Editing a minibinder against an Rrf2 family regulator

Our target is an Rrf2 family transcriptional regulator from Bacteroidota.

Target sequence: MISKACKYGIRAAVFVASQADKNQKLNVKEIAREVDAPEAFTAKILQVLNKHRIITSLKGPYGGFYIEDFQLEQPVINIVNAIDGMAVFHECGLGLKRCAELHPCPMHDKFKAARETLRQVFQETTIRQLASALQEGTSFINNLS

Starting binder sequence: GGSEEELEEEAEEIAEEIIFMMRIEVRYMKSNPEEGGEVILGDKEARREFLENLYNEYKPVLEELIKNLPPELRELVMKKFEELFKKFKEENQ

The predicted pose of the binder on its target:
């Protein structure tokens, strides 16, 4: 469905957002440790998120990655678009390259409805909402309890 | 055998993940012509240099990603990466 890179991107952004109340900037090592991913790979994911203005970076001794208030209100779909693009919401469930509205596969209408539901979840969920759920202890984004 | 085929498939999946990251960067450049995309689109030498820079940036990322895998699998991943990158360059020239 969504790529490994996209999953790590969402987890990284939500982790950074969860630290926004502490006015804390995070370095790559801290974020990589939290999302349980190699540091170099995490750095590239963070660069993509920064280029798309999903997170912000600041150089220097007091620098790091952080999320500004306006970025907290972004829907999670922005991360999916930045990393995977939107094709994940339109792909054929059977893998047929020519499956489209004009040439539907046998499962086309069912997959279309499911993908629209999935797209709506990503569109209606903000980074703030996911970060708040983590801070309240009602959800988690890593394998560490 | 089947285990060799499984290793080849696993190696290709891993290498494809890094190539996928490079495709993200190319997509960004094409969508943002004022941030460098005009250079990529309009100049063959600039495209070649951009693609070579992607290789130099992402090869170490791949090496870190696979550093704890068995040596046989690491070698297959690097071989697949070189093959896929050559194809990636051809597709973007």
């Amino acid at each position: 469905m969504i790529s490994k890179a996209c999953k790590y991107g969402i987890r990284a952004a939500v982790f950074v957002a969860s630290q926004a109340d502490k006015n804390q900037k995070l370095n790559v090592k801290e974020i990589a440790r939290e999302v349980d991913a190699p540091e170099a790979f995490t750095a590239k994911i963070l660069q993509v998120l920064n280029k798309h203005r999903i997170i912000t970076s600041l150089k220097g001794p007091y620098g790091g990655f952080y999320i500004e208030d306006f970025q907290l209100e972004q829907p999670v779909i922005n991360i999916v678009n930045a990393i995977d693009g939107m094709a994940v919401f339109h792909e054929c469930g059977l893998g047929l390259k020519r499956c489209a509205e004009l040439h539907p596969c046998p499962m086309h209408d069912k997959f279309k409805a499911a993908r629209e539901t999935l797209r709506q979840v990503f569109q209606e969920t903000t980074i703030r909402q996911l970060a708040s759920a983590l801070q309240e202890g009602t959800s988690f984004i890593n394998n560490l309890s | 055998g089947g285990s060799e085929e499984e290793l080849e498939e696993e190696a290709e999946e891993i290498a494809e993940e890094i190539i996928f990251m490079m495709r993200i960067e190319v997509r960004y450049m094409k969508s943002n012509p004022e941030e460098g995309g005009e250079v990529i689109l309009g100049d063959k030498e600039a495209r070649r240099e951009f693609l070579e820079n992607l290789y130099n940036e992402y090869k170490p990322v791949l090496e870190e990603l696979i550093k704890n895998l068995p040596p046989e699998l690491r070698e297959l991943v690097m071989k697949k990466f070189e093959e896929l990158f050559k194809k990636f360059k051809e597709e973007n020239q």

Every structure and binding outcome here is a computed prediction, untested by experiment.

Variant 1. We begin with the binder carrying R to Y at position 27 and V to K at position 61, which is predicted to underperform the parent sequence, meaning our best design so far. The binder's R27, on helix 1, hydrogen bonds to the target backbone at A82 and I83, while its V61, on helix 3, rests against the target's A40 and K44. A new lysine might repel K44, but the variant has no reliable bound structure, and either edit could be responsible.

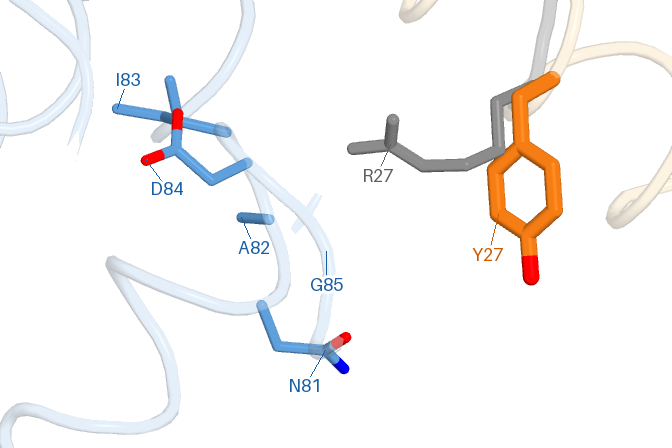
R to Y at position 27, overlaid on the parent's pose near target residues N81 to G85, with the old side chain gray, the new one orange and the target's residues blue. Each close-up shows one of several predicted models, with close polar atoms joined by dashes; only those that persist from model to model count as bonds in the text.

Variant 2. Should we adopt E to V at position 17, R to L at position 27 and L to W at position 65, the target is expected to be held more weakly. The parent's E17 hydrogen bonds to the backbone of the target's A5, and its L65 touches the target's P38. Valine and leucine cannot form side-chain hydrogen bonds, and tryptophan may crowd P38, though the modelled placement is too uncertain to tell.

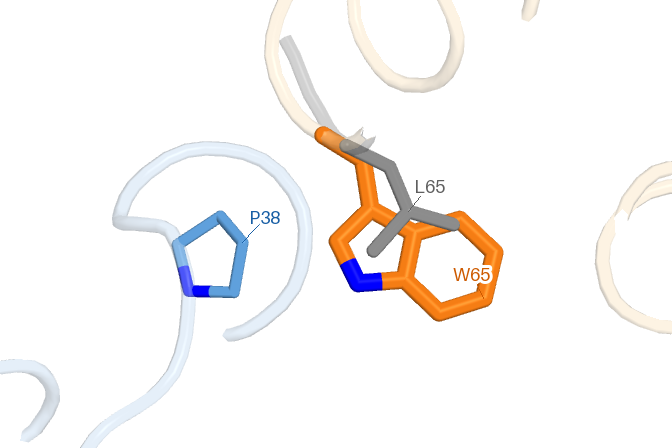
L to W at position 65, overlaid on the parent's pose beside the target's P38.

Variant 3. It seems that Y to Q at position 58 is highly unfavorable to predicted binding. In the parent sequence, this helix 3 tyrosine lies against the target's K44. An aromatic ring offers a broad surface to the hydrocarbon stem of a lysine, which flexible, polar glutamine probably cannot match. We get no dependable view of the glutamine's contacts.

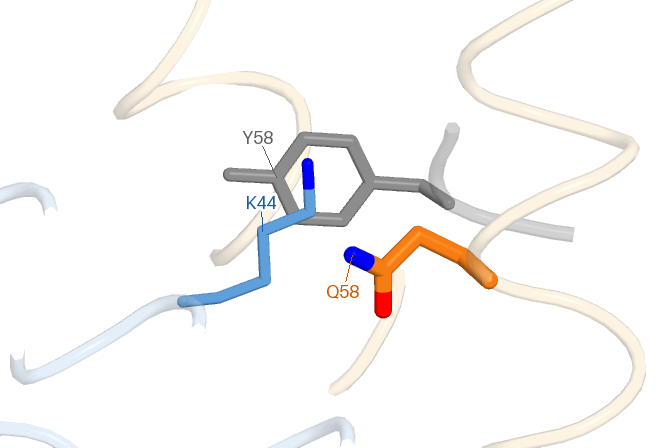
Y to Q at position 58, with the target's K44.

Variant 4. Binding after Y to W at position 58 is predicted to be greatly reduced. Tryptophan keeps an aromatic surface to offer the target's K44, yet the binder finds no convincing placement. With both glutamine and tryptophan faring poorly, we can infer that tyrosine's particular shape, or its hydroxyl, matters here.

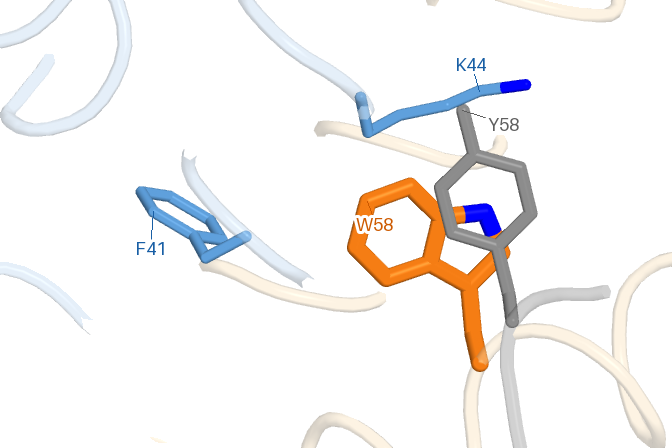
Y to W at position 58, with the target's F41 and K44.

Variant 5. Versus the parent sequence, the variant with Y to D at position 28 and E to W at position 57 is computed to bind far worse. It gives up the ring lying against the target's K51 and H52, along with the salt bridge to the target's K44. Either loss could be costly, and its own contacts remain unresolved.

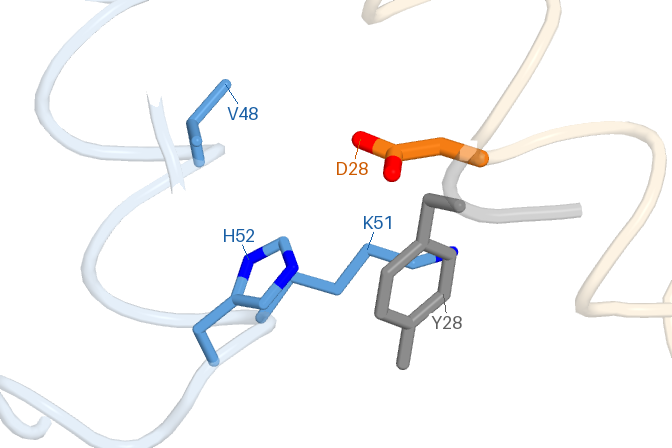
Y to D at position 28, with the target's V48, K51 and H52.

Variant 6. Here is the binder carrying E to S at position 17 and R to K at position 27, which falls far short of the parent sequence in predicted binding. Both original side chains hydrogen bond to the target's backbone. Serine has less reach than glutamate, and lysine keeps arginine's charge without its branched array of donors. Geometry may therefore matter, although we have no trustworthy complex to check.

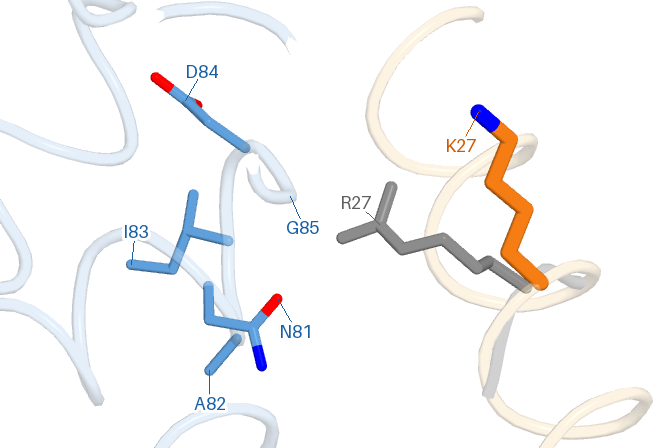
R to K at position 27, overlaid on the parent's pose near target residues N81 to G85.

Variant 7. If we adopt R to Y at position 27 alone, the predicted hold on the target becomes much weaker. No clear docking emerges. The target's A82 and I83 lie at a helix end, where exposed carbonyls plausibly suit arginine better than tyrosine. The contacts do not explain why the loss is milder in variant 1, which includes this same edit.

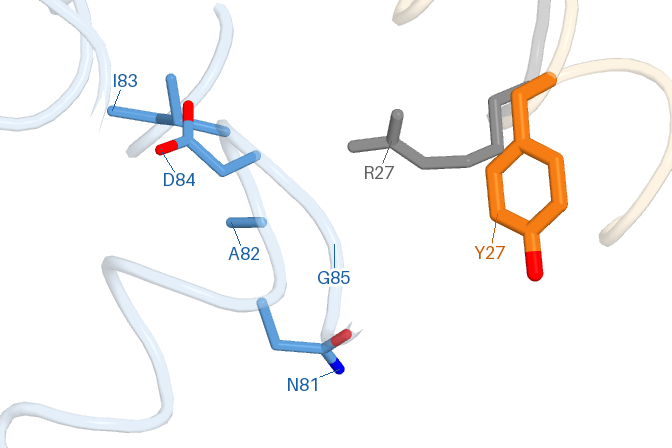
R to Y at position 27, superimposed on the parent's pose beside target residues N81 to G85.

Variant 8. Placing E to Q at position 17, I to E at position 24 and E to Y at position 57 in the parent sequence appears very unfavorable to modelled binding. The binder's I24 sits against the target's V48 and I83, a hydrophobic patch likely to resist a charge. The salt bridge from the binder's E57 is also removed, and without a settled structure we cannot divide the blame among the three edits.

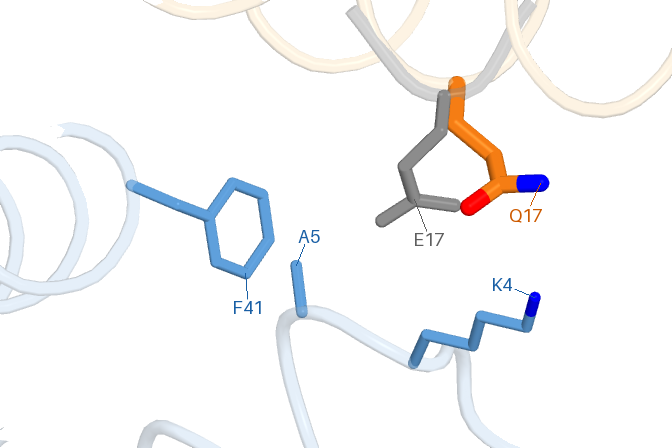
E to Q at position 17, overlaid on the parent's pose near the target's K4, A5 and F41.

Variant 9. After E to L at position 17, predicted binding drops sharply. Leucine cannot reproduce glutamate's hydrogen bond to the backbone of the target's A5, and its own placement is uncertain. A5 lies near the start of a helix, where free backbone amides often welcome a carboxylate, which may explain the loss. Our parent sequence is still the starting design.

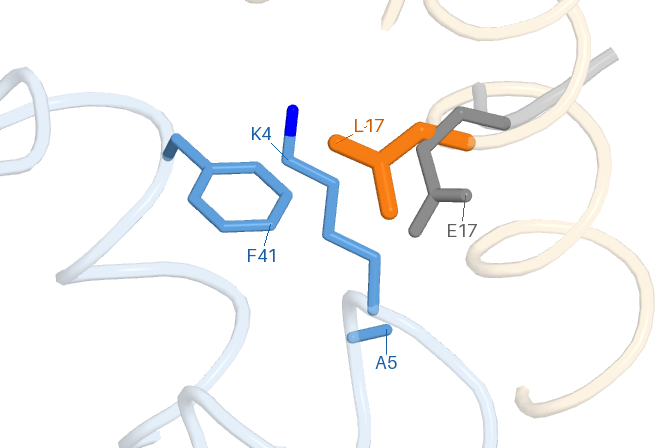
E to L at position 17, with the target's K4, A5 and F41.

Variant 10. Compared with the parent sequence, the binder with F to H at position 20 and L to M at position 65 is predicted to bind better. On helix 1, F20 simply rests against the target's S3, I83 and D84. Histidine keeps a ring there while adding hydrogen bonds to S3, D84 and the backbone of I83. On helix 3, methionine retains the contact with the target's P38 and also reaches its F41. Either edit could contribute, and both carry forward.

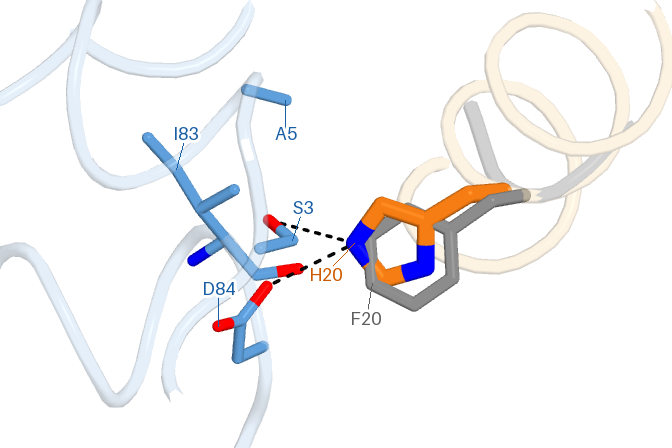
F to H at position 20, with the target's S3, A5, I83 and D84.

Variant 11. Now the binder carries M to L at position 21, I to M at position 24 and E to D at position 64, and it outperforms the parent sequence in predicted binding. Leucine keeps the target's F41 but loses its K44 and I45. Position 24 still meets the target's V48 and I83, and position 64 its A40. Meanwhile, the binder's R27 trades a hydrogen bond to the target's N81 backbone for contact with D84 and G85. These shifts do not clearly explain the gain, but all three edits are kept.

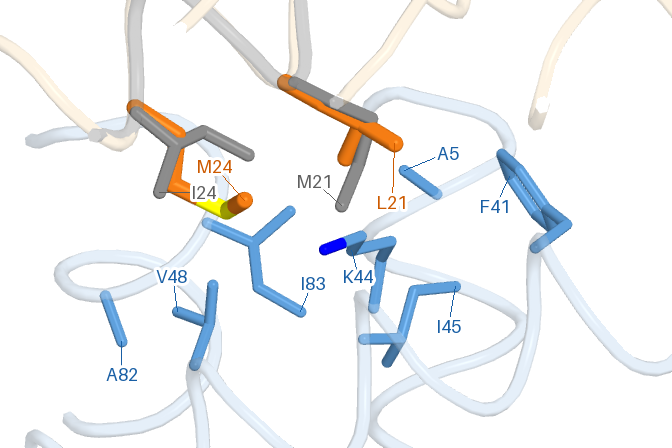
M to L at position 21 and I to M at position 24, with target residues including F41, I45, V48 and I83.

Variant 12. Should we take E to G at position 25 and D to Q at position 64, the target is expected to be held far more weakly. Glycine loses the salt bridge to the target's K51, makes no lasting contact in its place and may loosen helix 1. Glutamine only grazes the target's A40, where aspartate sits against it. We cannot separate these effects.

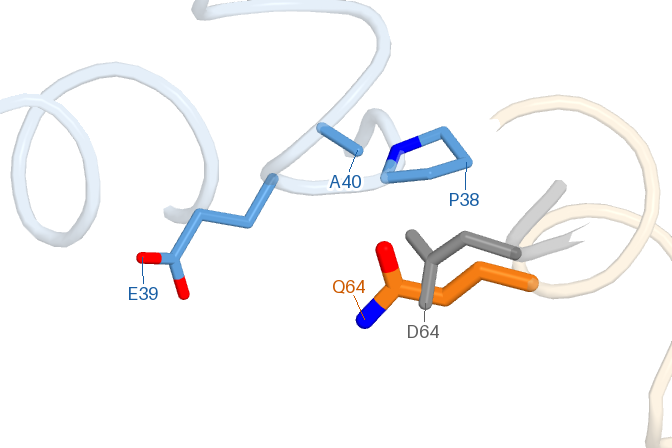
D to Q at position 64, with the target's P38, E39 and A40.

Variant 13. Together, R to Y at position 27, Y to N at position 28 and E to Y at position 57 seem strongly unfavorable to computed binding. The original side chains engage the target at I83 to G85, at K51 and H52, and at K44, respectively. The new contacts cannot be assigned, but variant 7 suggests that replacing the arginine could be damaging enough alone.

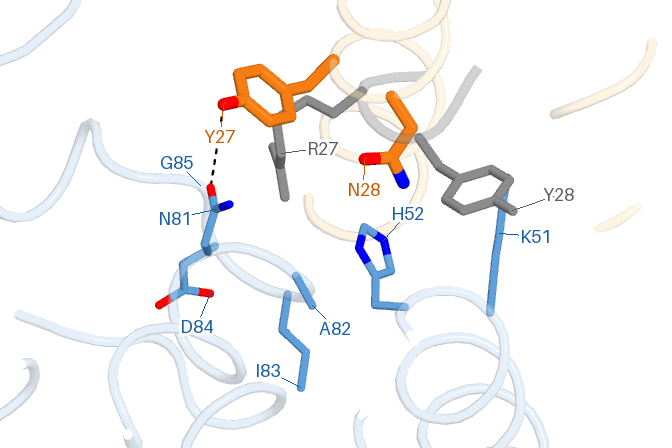
R to Y at position 27 and Y to N at position 28, with the target's K51, H52 and N81 to G85.

Variant 14. Predicted binding after L to M at position 21 is essentially unchanged. Restoring methionine adds the target's K44 and I45 to leucine's contact with F41, so touching more residues need not help. Either hydrophobic side chain appears adequate, and the parent sequence keeps leucine.

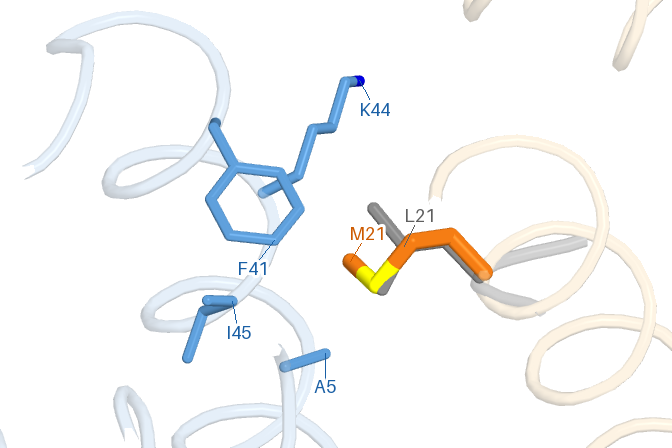
L to M at position 21, with the target's A5, F41, K44 and I45.

Variant 15. Against the parent sequence, the combination of H to I at position 20, L to M at position 21 and M to L at position 65 is predicted to bind much worse. Isoleucine touches the target's S3 but forfeits histidine's hydrogen bonds, and L65 keeps the target's P38 while losing its F41. New bonds from the binder's E17 to the target backbone at K4 and A5 do not compensate. Since the edit at 21 is neutral alone, suspicion falls on positions 20 and 65.

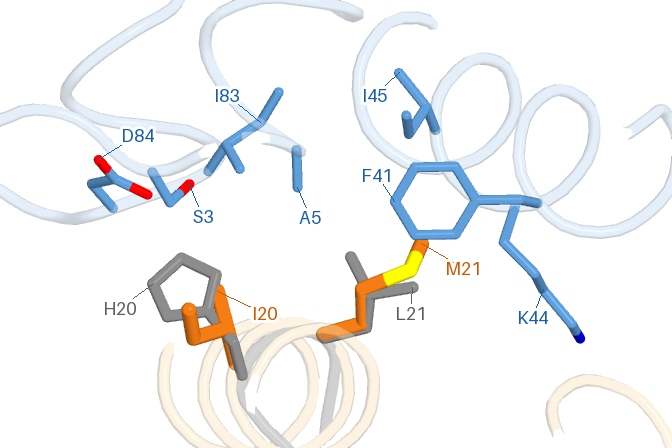
H to I at position 20 and L to M at position 21, with target residues including S3, F41, I83 and D84.

Variant 16. Here we have M to A at position 24, E to T at position 25 and Y to F at position 28, and this binder roughly matches the parent sequence in predicted binding. Alanine keeps the target's I83 but loses its V48, threonine gives up the salt bridge to its K51, and phenylalanine preserves contact with its K51 and H52. The binder's E17 and I18 gain contact with the target's F41, and E17 bonds to its A5 backbone. Gains and losses may cancel, and the parent sequence stands.

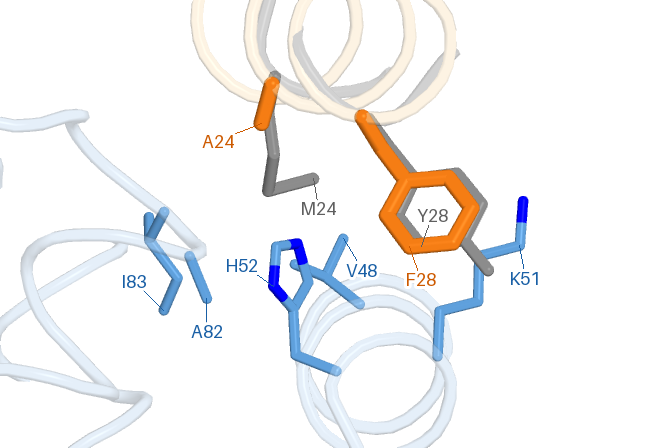
M to A at position 24 and Y to F at position 28, with target residues including V48, K51, H52 and I83.

Variant 17. If we adopt E to S at position 57, Y to I at position 58 and V to L at position 61, the modelled grip on the target is far weaker. All three original side chains touch the target's K44. Removing the charge and the ring while enlarging the valine probably disrupts that lysine's seat, though no reliable complex emerges to confirm it.

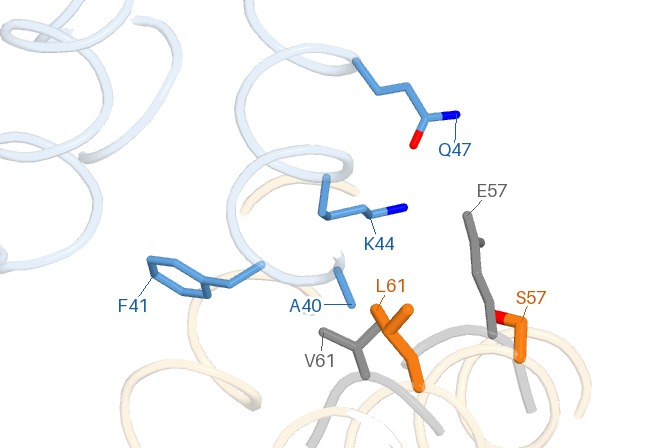
V to L at position 61 and E to S at position 57, with the target's A40, F41, K44 and Q47.

Variant 18. It seems that M to A at position 24, placed alone in the parent sequence, is favorable to predicted binding. Alanine again loses the target's V48 and keeps its I83, while the binder's E17 and I18 meet the target's F41 and E17 bonds to its A5 backbone. A smaller side chain may let helix 1 settle more snugly. We keep this edit, whose benefit is apparently offset in variant 16 by one or both edits at 25 and 28.

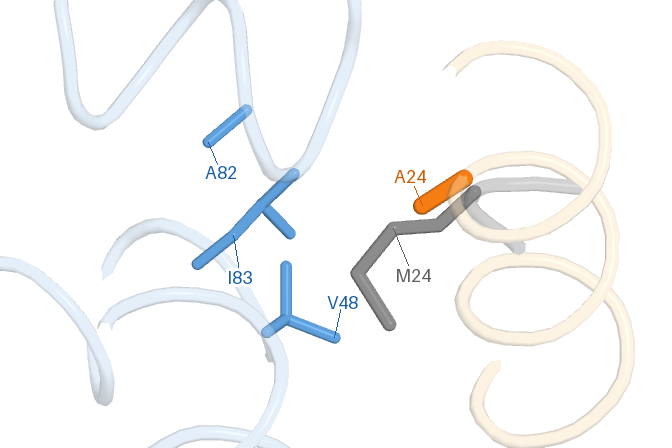
M to A at position 24, with the target's V48, A82 and I83.

The best design overall is variant 18, with H20, L21, A24, D64 and M65 as its differences from the start. Its interface is confidently modelled, and it is predicted to bind far better than the starting design.

Final binder sequence: GGSEEELEEEAEEIAEEIIHLMRAEVRYMKSNPEEGGEVILGDKEARREFLENLYNEYKPVLEDMIKNLPPELRELVMKKFEELFKKFKEENQ

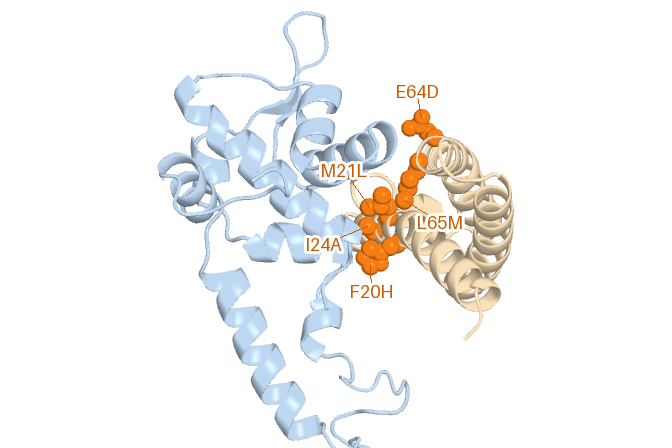
The whole final complex, with the target pale blue, the binder pale orange and the side chains that differ from the start as orange spheres.

So what does this target want from a binder? On helix 1, the predictions favor well-placed hydrogen bonding groups: glutamate at 17 for the target's A5 backbone, histidine at 20 for its S3, D84 and I83 backbone, and arginine at 27 for that same stretch of backbone. Among these sit hydrophobic side chains, with I18 and leucine or methionine at 21 facing the target's F41, and a small alanine at 24 facing its I83. The binder's E25 pairs with the target's K51, and a ring at 28 covers K51 and H52.

On helix 3, the predictions favor keeping E57, Y58 and V61 around the target's K44, with D64 against its A40 and M65 spanning its P38 and F41. Single edits give the clearest evidence at binder positions 17, 21, 24, 27 and 58, while the other preferences rest on combined edits or modelled contacts. The predictions argue against replacing the hydrogen bonding side chains with hydrophobic ones, giving up the salt bridges to the target's lysines, and assuming that a larger ring can stand in for the binder's Y58.